The starting design is a 65-residue minibinder modelled against DNA polymerase III subunit delta from the Parcubacteria group.

Target: MDDSRAVDIRGMVDAYEKSGMLHHAYLIEGDYENISPLLFDFFETKLLFPTHDNPDIWIDSFEQFGVDNGRVLKDFQSRKAIMHNRRIFVIHARFITEEAQNSLLKMFEEPADQTYFFLIMPSAEVLLPTLRSRLQVVTRVLSAPSEWSMELARKFVREDTVSRLRSIEKIVAEKDKDKAISFLGALECVVSRQVDGVGILSLEMRRALEDIQKYRGYMNGRAPSVKAILEHGALTMPRVG

Starting design: GEYSISAEAMARNKYFVDLLLEVALLDEEASYIEDGRFRFRRRFFELLSGEDAERFKEFIRRANQ

The two are predicted to dock like this:
């Protein structure tokens, strides 16, 4: 199993370096905490565009992006750049309401000159096809897992059920959705690499991946049970080693 | 809870682990973990079909023998 399942923004960066051109709107699928440092570094080092003290960048995070947020964004989008030759909007949203998605369609269809959007979401699957078709999709999988989540996942797959329940206890108790999402991404990475000497993933590990993909779906829903999802994983994940 | 099962015993039968998830997605407070054991409130069994509830109770009884 190869490492390409942990996707970063390199494809977008490479395309820009080759052509010198940005698409007007990007969809970056993954964890904001892992993606945003890469994206801001790209802005500063490749676009020479400051990410702080800059009136021409708009950065905001939403659990739910609604129609009122869309109206505010449309108003800001119509304004001219103040200090630089372009304006950049970075929108982090876990969920965008159907009404808000419909209201954004025209803005992404007919963007203002030198105006660029970067929408960061855990999953593109929740977007209406009409909105998604206006966005250049950078990734369909989680961004590269963080070191802490990889360390936890590697330990988790090797330990027994009781130890697994102990290892996830804090995430469950705090109902920490972001850490749970990061852990599930790392777990997928670890399990997908459990191939035999010929490079074939066992049926048991393939079924585990299917379960992890279901967990990701549940976790990206409106009100997921972090407890139910992670406890099921602790009880059912095959043991490695 | 009157019904409880060790986490290790719970893990041995995926059919019942899947039922645990199904119920928890409806009401996560219907069961809980205490001292390495899953404990089940009355409503846990109320959220299952009558057949599944009886099978789950029998699974717990046999695991605790």
């Amino acid at each position: 199993m190869d490492d390409s399942r942990a996707v970063d923004i390199r494809g977008m960066v490479d395309a820009y370096e080759k052509s010198g051109m940005l698409h007007h709107a990007y969809l970056i699928e993954g964890d904001y905490e892992n993606i945003s440092p890469l994206l801001f570094d790209f802005f500063e080092t490749k676009l020479l565009f400051p990410t702080h003290d800059n009136p021409d960048i708009w950065i905001d995070s939403f659990e739910q992006f609604g129609v009122d947020n869309g109206r505010v964004l449309k108003d800001f989008q119509s304004r001219k750049a103040i200090m630089h030759n372009r304006r950049i909007f970075v929108i982090h949203a876990r969920f965008i309401t159907e009404e808000a998605q419909n209201s954004l369609l025209k803005m992404f269809e007919e963007p203002a000159d030198q105006t660029y959007f970067f929408l960061i979401m855990p999953s593109a699957e929740v977007l209406l096809p009409t909105l998604r078709s206006r966005l250049q999709v950078v990734t369909r999988v989680l961004s590269a897992p963080s070191e802490w989540s990889m360390e936890l996942a590697r330990k988790f797959v090797r330990e027994d059920t009781v130890s697994r329940l102990r290892s996830i206890e804090k995430i469950v108790a705090e109902k920490d959705k972001d850490k749970a999402i990061s852990f599930l991404g790392a777990l997928e990475c670890v399990v997908s690499r459990q191939v035999d000497g010929v490079g074939i993933l066992s049926l048991e590990m393939r079924r585990a991946l299917e379960d992890i993909q279901k967990y990701r779906g549940y976790m990206n829903g409106r009100a997921p049970s972090v407890k139910a999802i992670l406890e099921h994983g602790a009880l059912t994940m095959p043991r490695v080693g | 809870g009157e019904y409880s099962i060790s986490a290790e015993a719970m893990a041995r039968n995926k059919y019942f682990v899947d039922l645990l998830l199904e119920v928890a997605l409806l009401d996560e407070e219907a069961s809980y973990i205490e001292d390495g054991r899953f404990r089940f409130r009355r409503r846990f069994f109320e959220l299952l079909s009558g057949e599944d509830a009886e099978r789950f109770k029998e699974f717990i009884r046999r695991a605790n023998q």

The binder's first two helices lie against target L235, H232 and A228, while its strand residues I33 and F38 cover target L165. In a loop, binder E28 forms a salt bridge with target K175 and hydrogen bonds with S225 and, through backbone, K227. Every structure and outcome here is computed, with nothing measured. Each mutant is built on the running best, initially this design, and compared with it.

Do M10L and I33V compromise recognition of the target?

Prediction: No, recognition improves. In the first helix, leucine takes over methionine's contact with target L235. In the second strand, the shorter valine only grazes target L165 and E231, while binder F38 gains contact with E231. Neither substitution can be credited alone, and both carry forward.

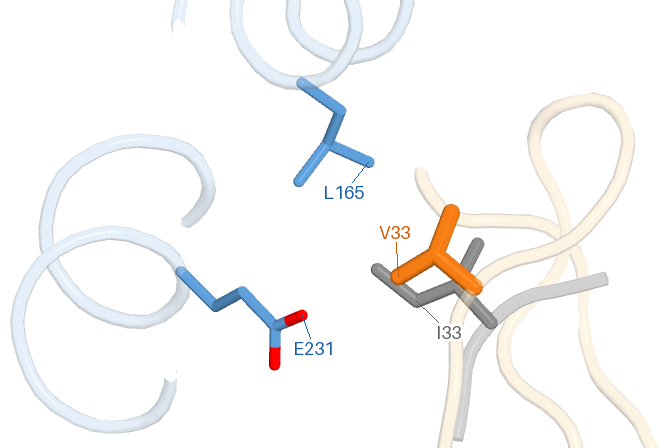
I33V beside target L165 and E231, with the old side chain gray, the new one orange and target residues blue. Dashes in these pictures mark polar contacts in a single prediction; the description keeps to bonds found in a majority of the models.

What does K57R do to the binder's affinity?

Prediction: Nothing meaningful; modelled affinity holds steady. Neither side chain makes lasting contact with the target from this spot in the fourth helix. K57 stays.

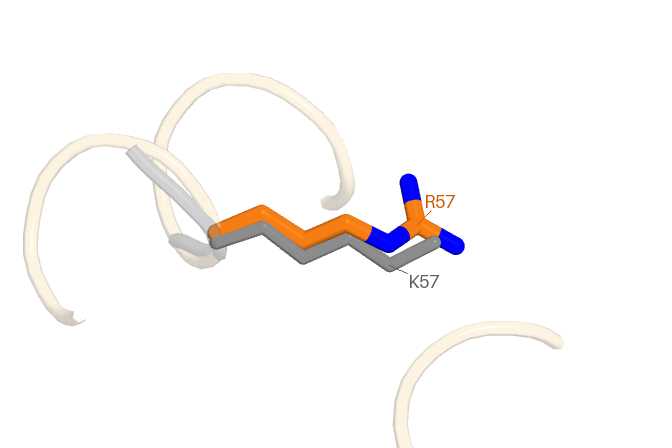
K57R, with no target residue near enough to draw.

Would D18N and G36F likely compromise the binder's hold?

Prediction: Yes, severely, and no reliable pose emerges. In the running best, second-helix D18 hydrogen-bonds to target H232, and loop residue G36 skims target V162. Losing the charge or crowding the loop with a ring could each be responsible.

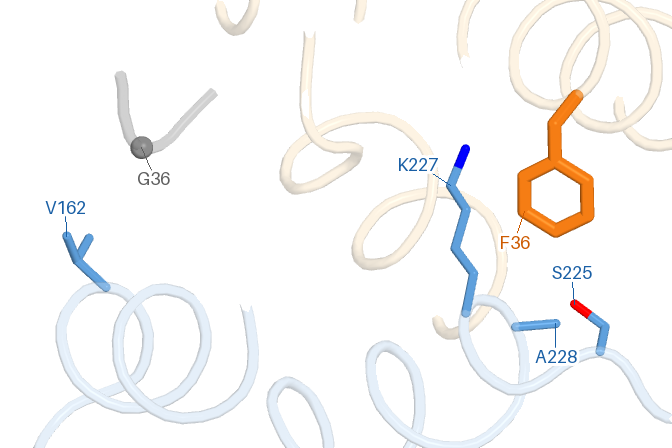
G36F laid onto the earlier design's pose, with target V162, S225, K227 and A228.

Does A7P hurt binding?

Prediction: Yes, it hurts computed binding badly. The first-helix alanine brushes target T161, V162, L165 and L235, whereas proline presses against V162 and L165. Proline lacks the backbone NH that helices use for hydrogen bonding, so helix distortion or crowding may outweigh the closer contact.

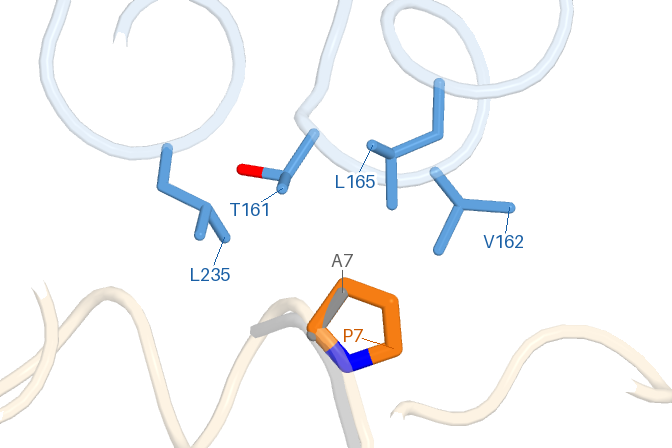
A7P near target T161, V162, L165 and L235.

Relative to the running best, would A11Y, E29R and F38L be expected to raise or lower binding?

Prediction: Lower it sharply, leaving the pose uncertain. First-helix A11 rests on target L235, third-strand F38 covers target L165, E231 and L235, and loop residue E29 lies near target K175 and K227. Added bulk, lost aromatic surface and a positive charge near lysines are all plausible causes.

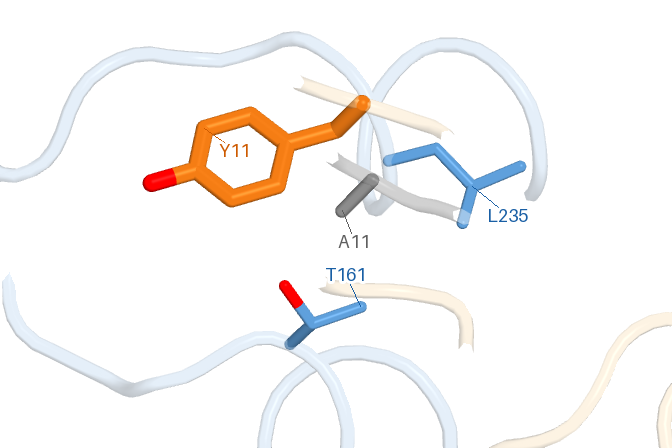
A11Y beside target T161 and L235.

Does K14R favour or disfavour binding?

Prediction: It favours binding. The second-helix lysine only grazes target T236, while arginine settles against it and forms a salt bridge with target D211. Its longer reach and broad charged group probably make that pairing possible. R14 joins the running best.

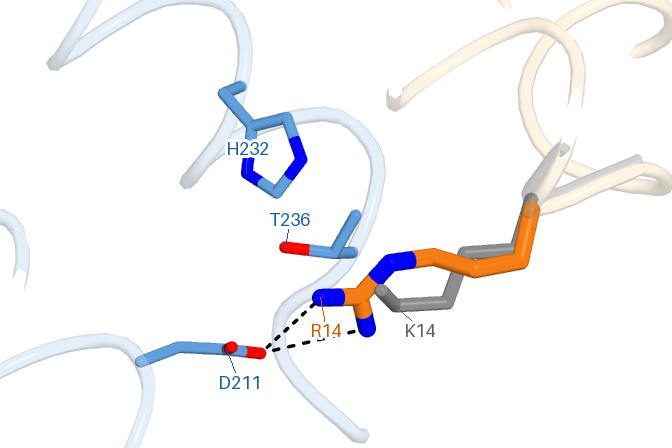
K14R with target D211, H232 and T236.

Does Y32F compromise recognition?

Prediction: No, recognition is essentially unaffected. Either ring in the second strand just brushes target K227, suggesting that the hydroxyl contributes little. Y32 stays.

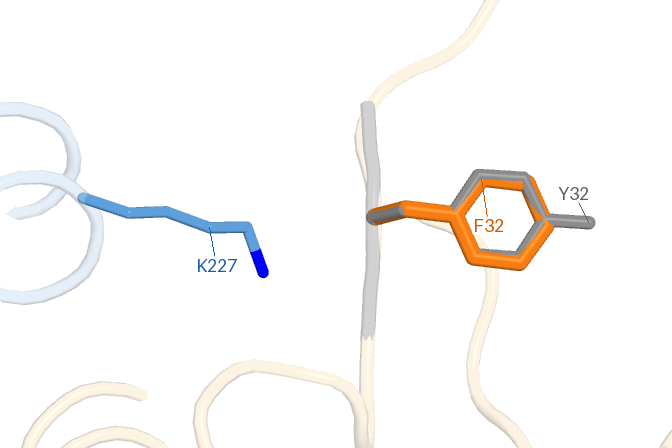
Y32F beside target K227.

What does L21V do to affinity?

Prediction: It greatly lowers the expected affinity. Valine keeps this second-helix position's contacts with target A228 and H232, and binder E28 gains packing against target K227, but binder L25 loses target Y218. A shorter side chain that branches next to the backbone suits helices less well and may seat this one differently.

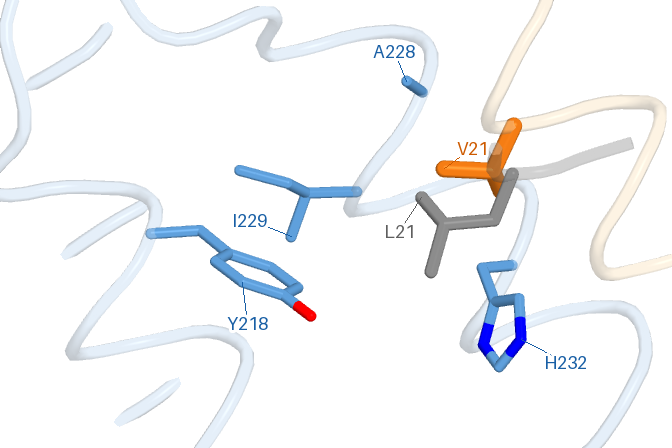
L21V among target Y218, A228, I229 and H232.

Would V17G, L21I and F38L likely compromise the hold?

Prediction: Yes, greatly, and the pose shifts. Second-helix V17 lies against target H232, L235 and T236, where glycine offers only a backbone hydrogen bond to H232. I21 keeps target H232 but trades A228 for Y215 and Y218, and L38 retains only target L235. Binder L10 and A11 also leave L235. Lost nonpolar surface and a more flexible helix may both contribute.

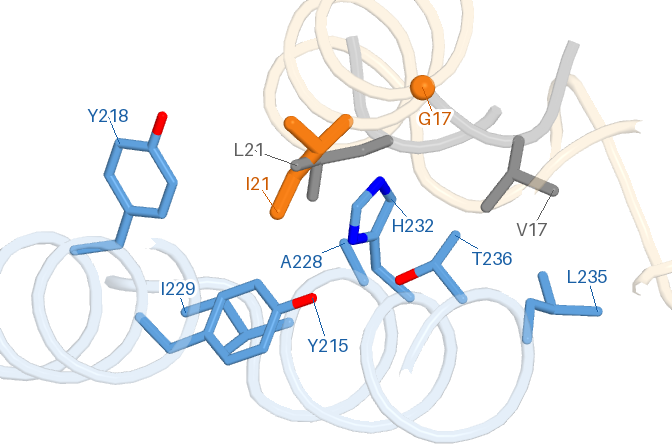
L21I and V17G with target Y215, Y218, A228, H232, L235 and T236.

Do R14L, V33T and F38H hurt binding?

Prediction: Yes, heavily, and the model finds no dependable pose. Leucine cannot form R14's salt bridge with target D211, while threonine and histidine add polarity to the strand positions facing target L165. Their separate effects are unknown.

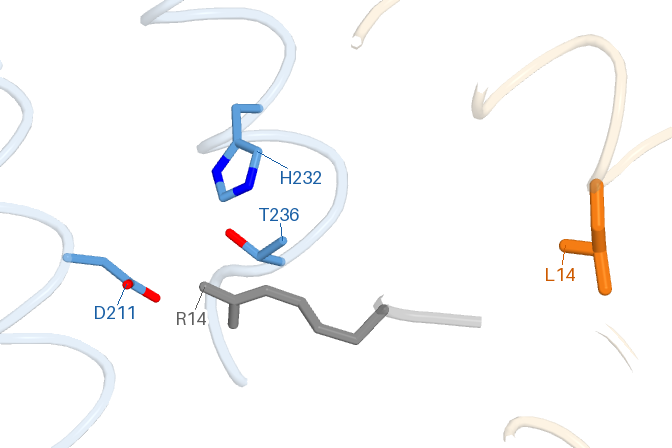
R14L laid onto the earlier design's pose, with target D211, H232 and T236.

Would A11N be expected to raise or lower binding?

Prediction: Lower it, by a wide margin. Asparagine keeps alanine's contact with target L235 and adds a hydrogen bond to target T161, while binder L25 gains target A228. These gains do not explain the drop. A larger, polar group may be costly to bury here.

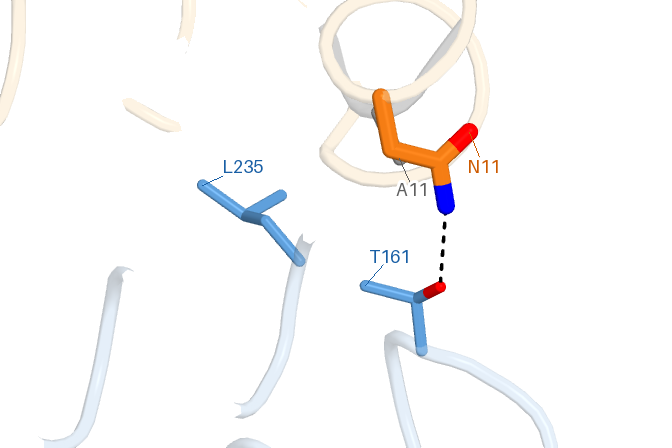
A11N beside target T161 and L235.

Do E28Q and Y32W favour or disfavour binding?

Prediction: They disfavour it. Glutamine preserves the loop's hydrogen bonds to target S225 and K227 but loses the salt bridge with K175. Tryptophan, like tyrosine, only skims K227, and binder L25 loses target Y218. The missing charge is a likely cause, though tryptophan may share the blame.

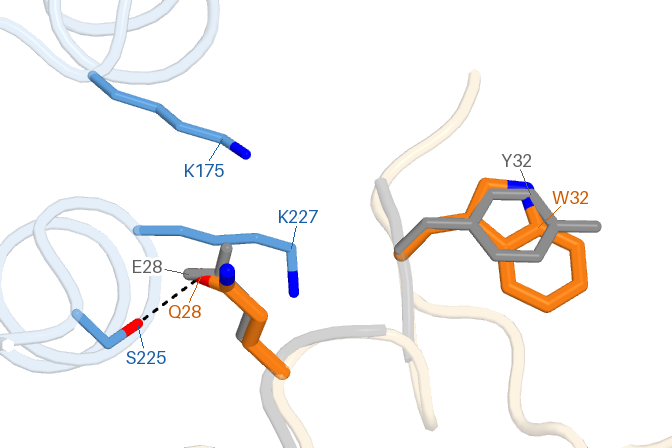
E28Q and Y32W with target K175, S225 and K227.

Does E28L compromise recognition?

Prediction: Yes, modelled recognition suffers greatly. Leucine gives up both the salt bridge and the hydrogen bonds, merely brushing target S225, K227 and A228, and binder L25 again loses target Y218. The milder decline with glutamine suggests that the hydrogen bonds matter alongside the charge.

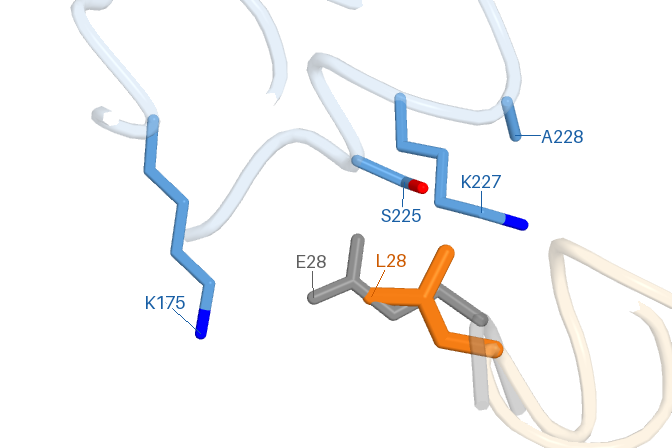
E28L near target K175, S225, K227 and A228.

What do A7M and V33S do to affinity?

Prediction: They lower computed affinity steeply. Methionine presses against target T161, V162 and L165, which alanine touches lightly at most. Serine, like valine, only grazes target L165 and E231. Crowding at the first helix or polarity in the strand could explain the loss.

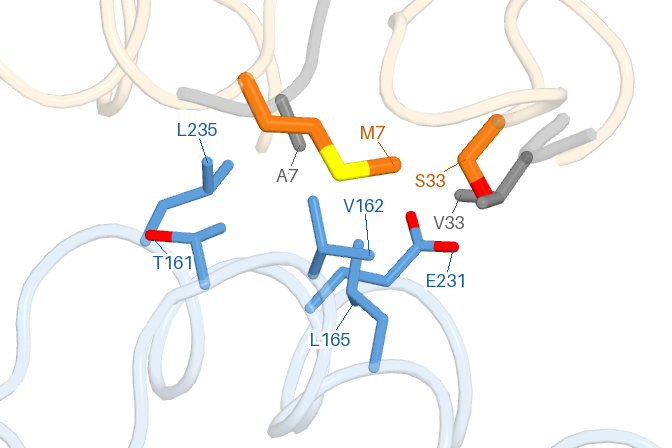
A7M and V33S with target T161, V162, L165, E231 and L235.

Would V17A, L20F and L26K likely compromise the hold?

Prediction: Unlikely; the hold would probably tighten. All three lie in the second helix. A17 keeps only target L235 among valine's partners, while F20 lies against target E231 and L235, where leucine only grazed L235. Position 26 stays clear of the target. Binder A11, E28 and V33 also pack more closely against target T161, K227 and L165, respectively. The smaller alanine may make room for the ring, though no mutant separates them. All three carry forward.

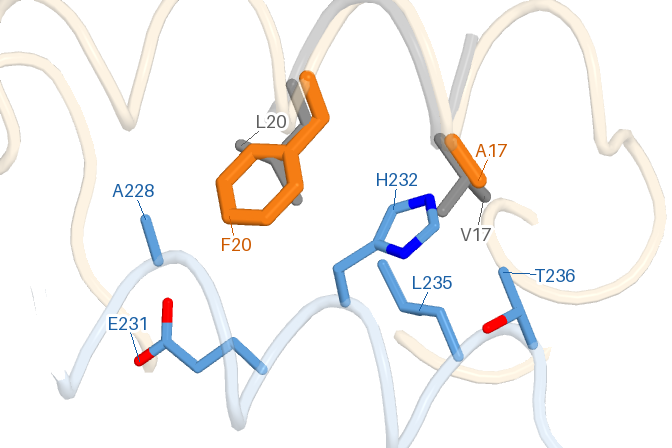
V17A and L20F with target A228, E231, H232, L235 and T236.

Do A11E and L25A hurt binding?

Prediction: Yes, expected binding falls a long way. Glutamate keeps target L235 and hydrogen-bonds to T161, much as asparagine does, but brings a charge to a snug site. In the second helix, A25 gives up leucine's packing against target Y218 and A228. Either change could be costly.

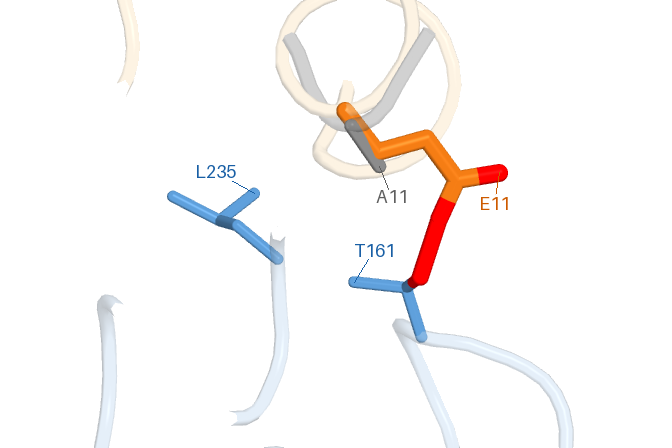
A11E beside target T161 and L235.

Would A11W and R14T be expected to raise or lower binding?

Prediction: Lower it substantially. Tryptophan keeps target L235 but exchanges T161 for T236, and binder A17 loses L235. Threonine forfeits arginine's contacts with target D211 and T236. The bulky ring and the lost salt bridge probably both matter.

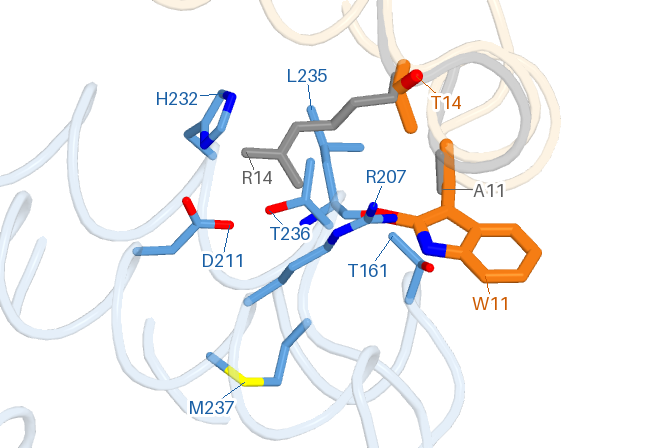
A11W and R14T with target T161, D211, H232, L235 and T236.

Do A7L and Y32H favour or disfavour binding?

Prediction: They disfavour it. Leucine makes firmer contact than alanine with target T161, V162 and L165, but binder A11, A17 and F38 lose target T161, L235 and L165, respectively. Histidine just brushes target K227, as tyrosine does. Leucine may wedge the surfaces apart, although its effect is not isolated.

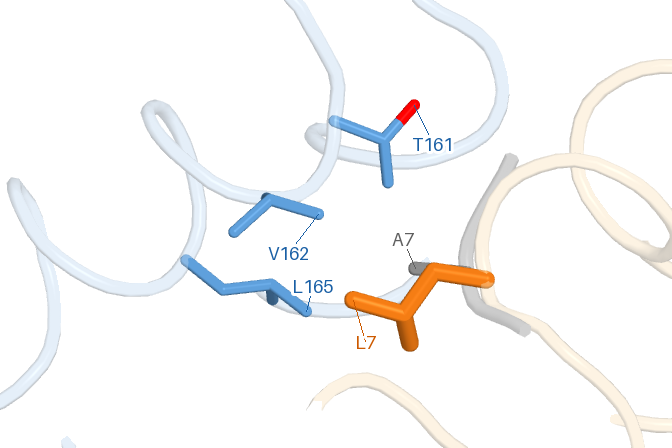
A7L against target T161, V162 and L165.

The best design overall carries M10L, K14R, V17A, L20F, L26K and I33V. It is predicted to bind far better than the start, with a confidently modelled interface.

Final design: GEYSISAEALARNRYFADLFLEVALKDEEASYVEDGRFRFRRRFFELLSGEDAERFKEFIRRANQ

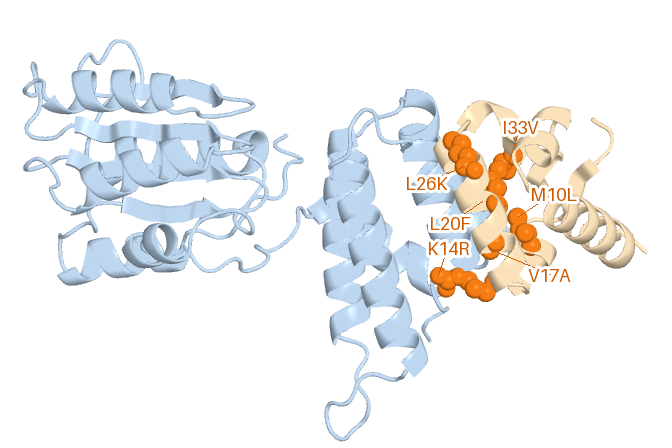
The final complex, with the target pale blue, the binder pale orange and side chains that differ from the start as orange spheres.

For this target, the predictions favour nonpolar cover over its L235 and L165, supplied by binder L10, A11, A17, F20, V33 and F38, with binder L21 and L25 against its A228, H232 and Y218. Around that core they favour arginine at binder position 14 for target D211 and glutamate at 28 for target K175, S225 and K227. Binder D18 and S31 retain hydrogen bonds to target H232 and K227, though neither is tested alone.

The predictions also favour alanine at binder positions 7 and 11, where every mutant with a larger residue fares worse, even with an added hydrogen bond. They argue against valine or isoleucine at 21 and against removing the charge at 14 or 28. Polar residues at 33 and replacements for F38 also look risky, though that evidence comes only from combined substitutions.